The starting design is an antibody Fv set against the bacterial ascorbate-specific phosphotransferase enzyme IIB component, with loops from both chains resting on the target.

Target sequence: MLKVIAACGSGMGSSQIIKMKIGKVFKKLGIDVTIQHNSVGEAKSQASSFDVVFCSEVLKSNFKRAEESGTIIIGLKNILSEQEMEEKVIEQIVNKK

Starting design: VH: QVQLQESGPGLVKPSETLSLTCTVSGFSGRFLQWHWVRQAPGKGLEWLGVIYVDGDTDYNTPFTSRLTISVDTSKNQFSLKLSSVTAADTAVYYCARGIVWAMDHWGQGTLVTVSS VL: EIVLTQSPDFQSVTPKEKVTITCRASQSVHSWLHWYQQKPDQSPKLLIKHASTLQSGIPSRFSGSGSGTDFTLTINSLEAEDAATYYCQQSRGTDYTFGQGTKLEIK

Predicted complex (target, then binder):
């Protein structure tokens, strides 16, 4: 089962919505995941023990060390876009880009 | 249910090109990878390469100069070409479907013998 | 290149016993490790994906655990039909490498 963390720089309401949207994308793709959401600082400290991090595109640099350890970092231009989430999961996970 | 079947010549002469086709039937989905794996007699599994949904490929390092994997979506087929074969390339060749990098459906395999 | 080393290479086991097979990666593969079963003259069959997710249709006596570099396939109460060769395979790197295999035989 893949371990996923969503790193949010904003309020709790949008983080729950982002978590739900990520779950729908992975379910549509037939991928079993556990999803945790945290602040960017909390996510940064844990990221190396996760398979995938979702964050805002502009915040990807916070996860460079985790990326070097093998964690997949998915940056989103629109953190509420399921379409962008799906496209980037296909590109970076399915197609291994 | 997804089904895969390898086809091609069972005998190839040294220095020639081994060419196989995998025919895919059934539901295939949109997030698939298509792999080739081989097994020499009495040996373990050896991954050869993969073609992704976007047509990009990854090849196992020893094979990068000799291996080509391609897809023909109009025929629901993907292909293997391995050039400059030797007796060391004698093996059962499998095609396999990948979902998120795990190979969940496999063909029956086809033996290819490289001999004069 | 990520090298996968299985232990043991071979094991002769009694039915109904618990069997464990290990796979050690030369560098972290996180959860990108999968287990396959291959019976004589058959194609490989996916058992476990992403370290611990049981593939649909696989008996619940099979389980997988681990992350990073150390992984275990467990058969709880071995059955005669489980005599086979077992392979781990990683998909973290650009080479989708297999372990050398573990052959299980029934005593």
């Amino acid at each position: 089962m893949l371990k996923v963390i969503a790193a949010c720089g904003s309020g709790m309401g949008s983080s729950q919505i982002i978590k739900m949207k990520i779950g729908k994308v992975f379910k549509k793709l037939g991928i079993d995941v556990t999803i945790q959401h945290n602040s960017v600082g909390e996510a940064k400290s844990q990221a190396s023990s996760f398979d995938v991090v979702f964050c805002s595109e502009v915040l990807k640099s916070n996860f460079k060390r985790a990326e070097e350890s093998g964690t997949i970092i998915i940056g989103l231009k629109n953190i509420l876009s399921e379409q962008e989430m799906e496209e980037k999961v296909i590109e970076q996970i399915v197609n291994k880009k | 249910q997804v089904q895969l079947q390898e086809s091609g010549p069972g005998l190839v002469k040294p220095s020639e090109t081994l060419s196989l086709t995998c025919t895919v039937s059934g539901f295939s989905g949109r997030f698939l990878q298509w792999h080739w794996v081989r097994q020499a007699p009495g040996k373990g599994l050896e991954w050869l390469g993969v073609i992704y949904v976007d047509g990009d490929t990854d090849y196992n390092t020893p094979f990068t100069s000799r291996l080509t994997i391609s897809v023909d979506t109009s025929k629901n087929q993907f292909s293997l070409k391995l050039s400059s074969v030797t007796a060391a390339d004698t093996a059962v060749y499998y095609c396999a479907r990948g979902i998120v990098w795990a190979m969940d459906h496999w063909g029956q395999g086809t033996l290819v013998t490289v001999s004069s | 290149e990520i090298v996968l080393t299985q232990s043991p290479d071979f094991q002769s086991v009694t039915p109904k016993e618990k069997v464990t097979i290990t796979c050690r990666a030369s560098q972290s593969v996180h959860s990108w490790l999968h287990w396959y079963q291959q019976k004589p003259d058959q194609s490989p069959k996916l058992l476990i994906k992403h370290a611990s997710t049981l593939q649909s249709g696989i008996p619940s006596r099979f389980s997988g655990s681990g992350s990073g570099t150390d992984f275990t396939l467990t058969i709880n109460s071995l059955e005669a039909e489980d005599a086979a060769t077992y392979y781990c395979q990683q998909s973290r790197g650009t080479d989708y490498t297999f372990g050398q295999g573990t052959k299980l035989e029934i005593k």

Residues are numbered sequentially along each chain, not by an antibody scheme. Every structure here, and every gain, loss or lack of change, is a computational estimate rather than a measurement.

The heavy chain lies mainly along the target's last helix and tail. Heavy-chain R30 pairs with target E86, heavy-chain W101, Q33, V53, Y52 and D56 cover target I93 through K97, and heavy-chain F31 and V100 reach target L29 and I31. The light chain meets the target's N-terminus with CDR-L2, the region around target D51 and G70 with CDR-L1, and target K96 with CDR-L3. Each variant is made from, and compared with, the best design so far, called the incumbent.

Light-chain T94Y is predicted to bind more weakly than the starting design. The threonine, in CDR-L3, only grazes target K96, and the tyrosine variant cannot be placed reliably on the target. So slight an original contact does not explain the loss. The swap is dropped.

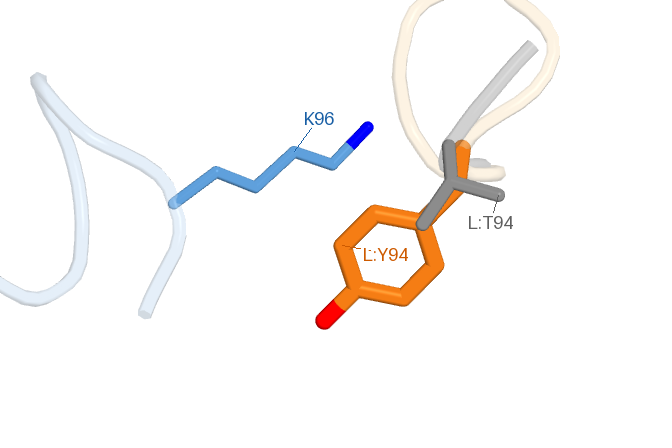
Light-chain T94Y beside target K96, with the old side chain in gray, the new one in orange and the target in blue. In every panel, a dashed line is a polar contact in that particular model; only those that persist from model to model count as bonds in the text.

Heavy-chain V100L is expected to reduce affinity sharply. The valine in CDR-H3 rests against target I31, whereas the leucine variant has no dependable binding geometry. Both side chains are hydrophobic, so shape is the likely issue: leucine is longer and branches farther from the backbone. Valine stays.

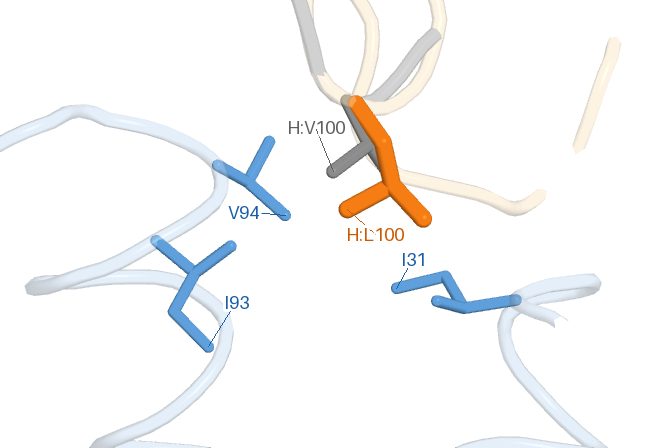
Heavy-chain V100L, overlaid on the incumbent's pose, with target I31, I93 and V94.

For heavy-chain W101G, the predicted effect is strongly negative. This CDR-H3 tryptophan hydrogen-bonds to the backbone of target I93 and lies against target I93 and K96. With glycine, the complex is no longer well defined. Removing the side chain altogether forfeits its contacts and may also make the loop too flexible, so the incumbent stands.

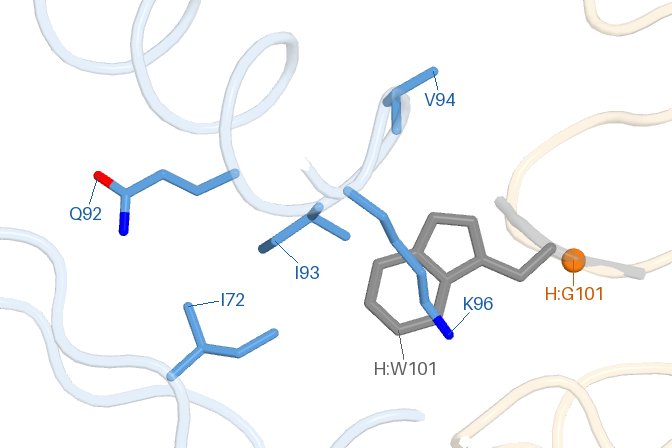
Heavy-chain W101G among target I72, Q92, I93, V94 and K96.

Light-chain S52F underperforms badly in silico. The serine, in CDR-L2, hydrogen-bonds to the backbone of target M1, and no trustworthy arrangement emerges for its replacement. Phenylalanine has no hydroxyl to offer, and its ring may crowd the loop's close approach to the target's N-terminus. Serine is retained.

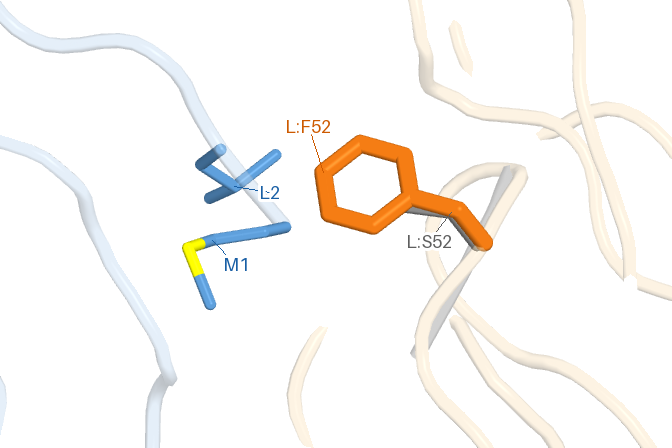
Light-chain S52F, overlaid on the incumbent's pose, next to target M1 and L2.

Light-chain H30Y is far inferior by the score. From CDR-L1, the histidine hydrogen-bonds to target T71 and the backbone of target S48 while sitting against target D51 and G70. The tyrosine variant's placement is uncertain. Tyrosine keeps an aromatic ring, but it is longer and probably cannot reproduce the polar contacts of the compact imidazole. The swap is set aside.

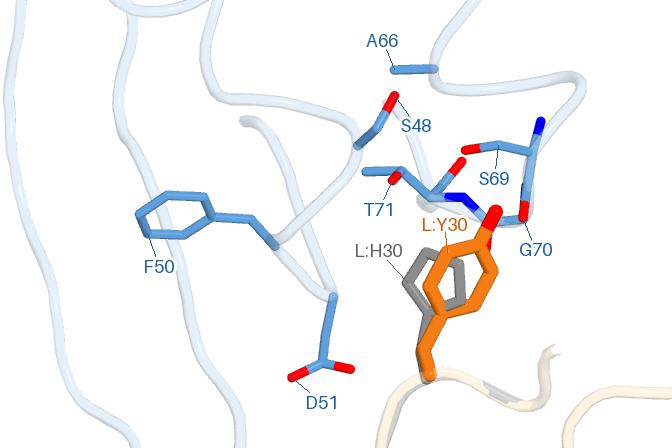
Light-chain H30Y, overlaid on the incumbent's pose, with target S48, D51, G70 and T71.

Heavy-chain R30F/Y52W is expected to reduce affinity. In the incumbent, the CDR-H1 arginine forms a salt bridge with target E86, and the CDR-H2 tyrosine leans on target N95 and K96. Neither new residue can be positioned with confidence. Phenylalanine cannot keep the charge pair, and tryptophan may be too bulky for its site, but the loss cannot be assigned to either swap alone. Neither is kept.

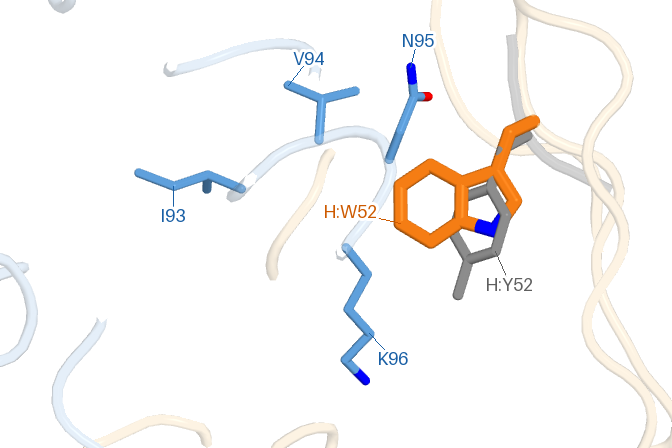
Heavy-chain Y52W, overlaid on the incumbent's pose, near target I93, V94, N95 and K96.

Heavy-chain Q33Y is predicted to bind much more weakly. The CDR-H1 glutamine hydrogen-bonds to the backbone of target V94, near the end of the last helix, and the variant yields no clear binding mode. A flexible amide suits the exposed carbonyls at a helix end, where a rigid phenol plausibly overshoots. The starting design remains the incumbent.

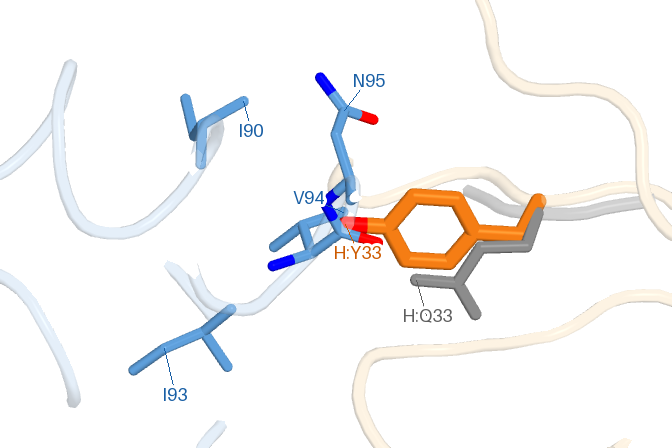
Heavy-chain Q33Y, overlaid on the incumbent's pose, with target I90, I93, V94 and N95.

Light-chain R92F is expected to enhance affinity. The CDR-L3 arginine only brushes target E68, S69, G70 and K96, while phenylalanine settles onto target G70. Glycine leaves its backbone exposed, and a flat ring probably covers that surface better than a mobile, charged side chain. The gain comes despite the loss of the hydrogen bond from light-chain T53 to the backbone of target M1. This variant becomes the incumbent.

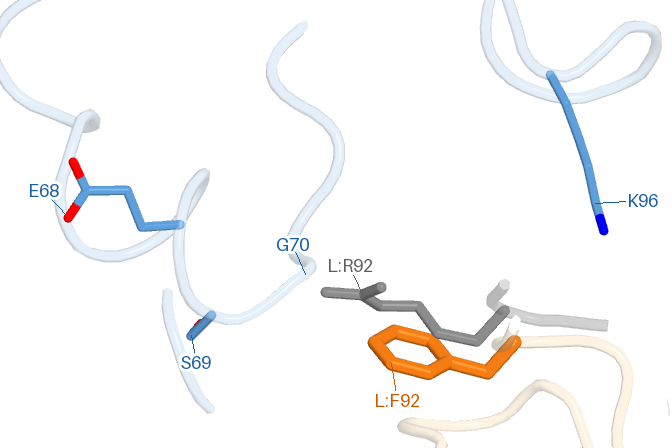
Light-chain R92F beside target E68, S69, G70 and K96.

The predicted effect of light-chain H30S is strongly negative. In this incumbent, histidine still bonds to the backbone of target S48 and touches target D51, while the serine variant has no reliable placement. Serine is polar but probably too short to span the site. Together with the tyrosine result, this suggests that both size and hydrogen-bond geometry matter. Histidine stays.

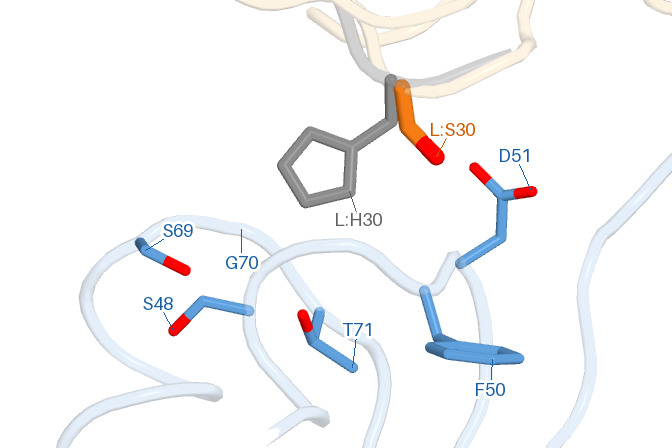
Light-chain H30S, overlaid on the incumbent's pose, among target S48, F50, D51 and T71.

Light-chain S91K/F92Y underperforms the incumbent by a wide margin in silico. Before the swaps, the serine's backbone hydrogen-bonds to target K96 and the phenylalanine covers target G70; afterward, the geometry is unresolved. A new lysine near target K96 could be repelled, and the added hydroxyl could be unwelcome, but this pair does not separate the two effects. Both swaps are discarded.

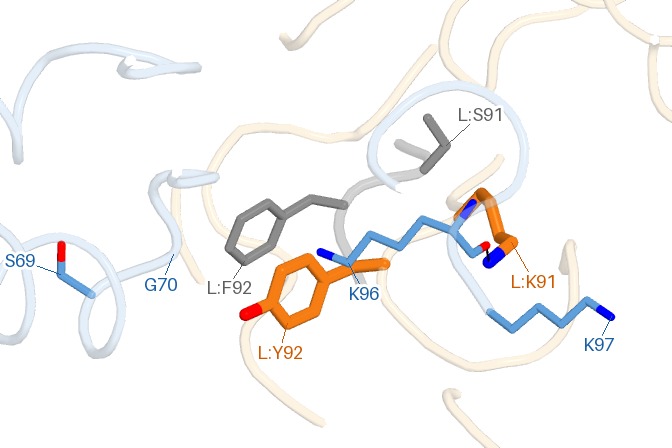
Light-chain S91K/F92Y with target S69, G70, K96 and K97.

Heavy-chain L32Y is superior by the score. Neither leucine nor tyrosine makes a persistent target contact from this CDR-H1 position, so direct contacts do not explain the gain. Elsewhere, light-chain H30 gains a hydrogen bond to target T71, light-chain H50 rests on target M1, and light-chain T53 recovers its bond to the backbone of that methionine. The tyrosine may act indirectly, by supporting the loops or adjusting how the Fv sits. It is carried forward with light-chain R92F.

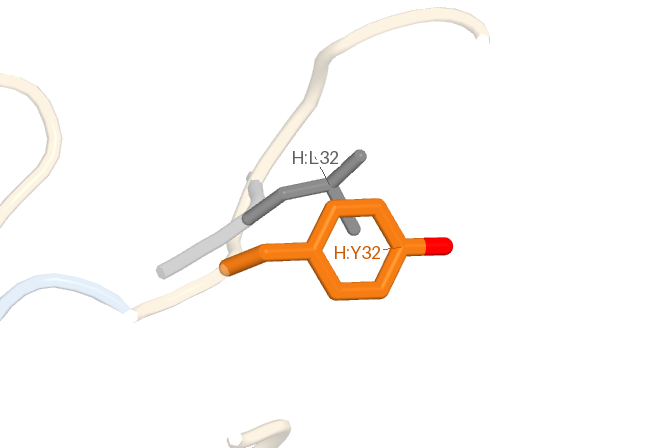
Heavy-chain L32Y, with no target residue near enough to be drawn.

Light-chain S31K is predicted to bind more weakly than the new incumbent. The CDR-L1 serine hydrogen-bonds to target D51 through both backbone and side chain. Lysine replaces these bonds with a salt bridge to the same aspartate, and the Fv shifts. Heavy-chain Y52, V53 and D54 gain contacts with target N95, but heavy-chain W101 leaves target K97, and light-chain H30 loses its hold on target S48 and D51. The longer side chain seems to obtain its charge pair at the expense of the loop's close fit, and serine is kept.

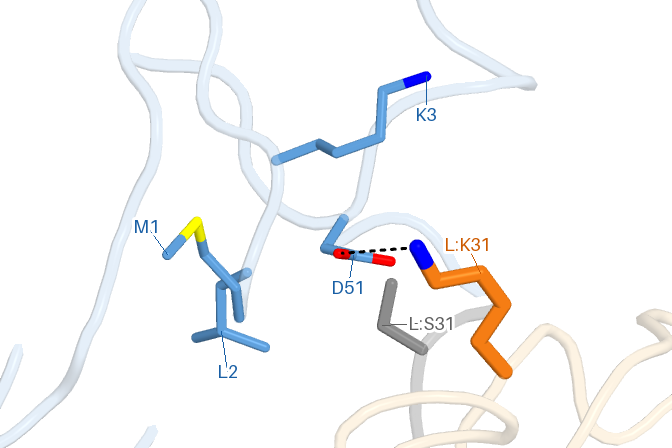
Light-chain S31K near target M1, L2, K3 and D51.

Light-chain H30Y, now made on the updated incumbent, is again expected to reduce affinity greatly. Histidine has its bonds to target S48 and T71 and lies against target D51 and G70, while tyrosine again leaves the complex ill defined. The repeat suggests a local mismatch that the swaps adopted elsewhere do not relieve. The incumbent is unchanged.

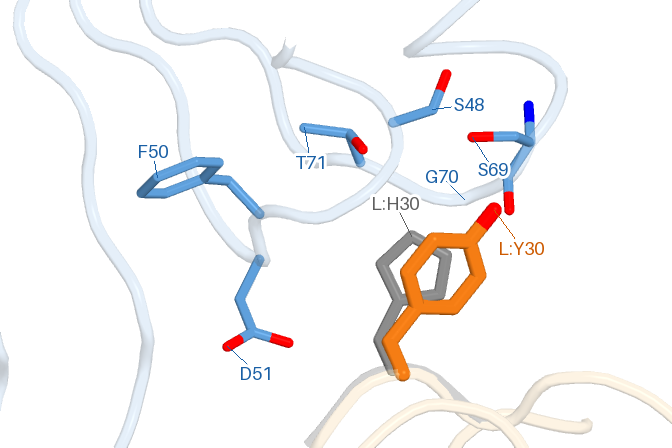
Light-chain H30Y, overlaid on the incumbent's pose, beside target S48, D51, S69, G70 and T71.

Light-chain F92Y on its own is far inferior by the score. Tyrosine keeps the ring contact with target G70 and adds a hydrogen bond to the backbone of target S69, but light-chain H30 loses its bond to target T71. The hydroxyl may disturb that neighboring site or be costly to strip of water, though the contacts hardly account for so large a drop. This swap could also explain the light-chain S91K/F92Y result, leaving the lysine's own effect unknown. Phenylalanine remains.

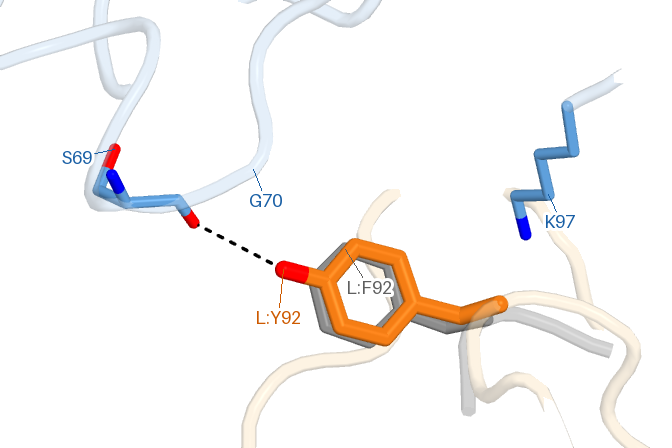
Light-chain F92Y with target S69, G70 and K97.

Heavy-chain V53P/W101N is predicted to bind more tightly. In CDR-H2, the valine by now only skims target N95, whereas proline sits against target V94. In CDR-H3, asparagine gives up the tryptophan's bond to the target I93 backbone and its packing against target K96 and K97, keeping only glancing contacts. Heavy-chain R30 regains its salt bridge with target E86 and meets target I90, and heavy-chain Y52 returns to target N95. Heavy-chain F31 loses target V94, and light-chain H30 loses its bond to target T71. Proline may stiffen its loop favorably, and asparagine may preserve a loop shape that glycine could not, but neither swap is tested alone. Both are carried forward.

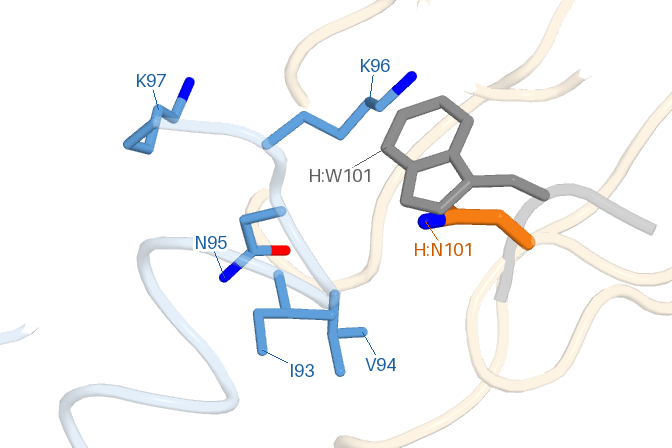
Heavy-chain W101N among target I93, V94, N95, K96 and K97.

The best design overall combines heavy-chain L32Y/V53P/W101N with light-chain R92F. It far outperforms the starting design in silico, and its interface is predicted with confidence.

Final design: VH: QVQLQESGPGLVKPSETLSLTCTVSGFSGRFYQWHWVRQAPGKGLEWLGVIYPDGDTDYNTPFTSRLTISVDTSKNQFSLKLSSVTAADTAVYYCARGIVNAMDHWGQGTLVTVSS VL: EIVLTQSPDFQSVTPKEKVTITCRASQSVHSWLHWYQQKPDQSPKLLIKHASTLQSGIPSRFSGSGSGTDFTLTINSLEAEDAATYYCQQSFGTDYTFGQGTKLEIK

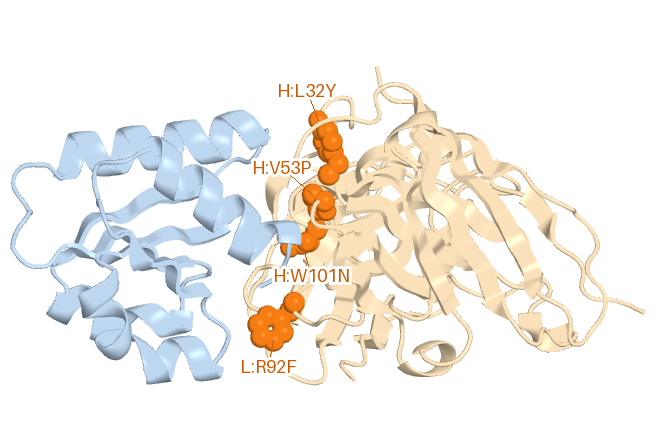
The whole final complex, with the target in pale blue, the Fv in pale orange, and heavy-chain L32Y/V53P/W101N and light-chain R92F as orange spheres.

Against this target, the predictions favor closely fitted polar side chains that bond to exposed backbone: histidine at light-chain 30 for target S48, serine at light-chain 52 for target M1, and glutamine at heavy-chain 33 for target V94. Target D51 is better served by serine at light-chain 31 than by lysine. For nonpolar contacts, they favor valine at heavy-chain 100 against target L29 and I31, and phenylalanine at light-chain 92 over target G70. The modelled interface also pairs heavy-chain R30 with target E86 and heavy-chain D54 and D56 with target K97, while light-chain S91, G93 and Y96 hold target K96. Tyrosine is preferred at heavy-chain 32 despite making no steady contact, and heavy-chain P53 and N101 are supported only as a pair.

The predictions argue against larger side chains at heavy-chain 33 and 100 or light-chain 52, tyrosine or serine at light-chain 30, tyrosine at light-chain 92 or 94, glycine at heavy-chain 101, and the heavy-chain R30F/Y52W pair. An added hydrogen bond or salt bridge is not enough to raise predicted affinity here, so each should be weighed against the neighboring contacts it displaces.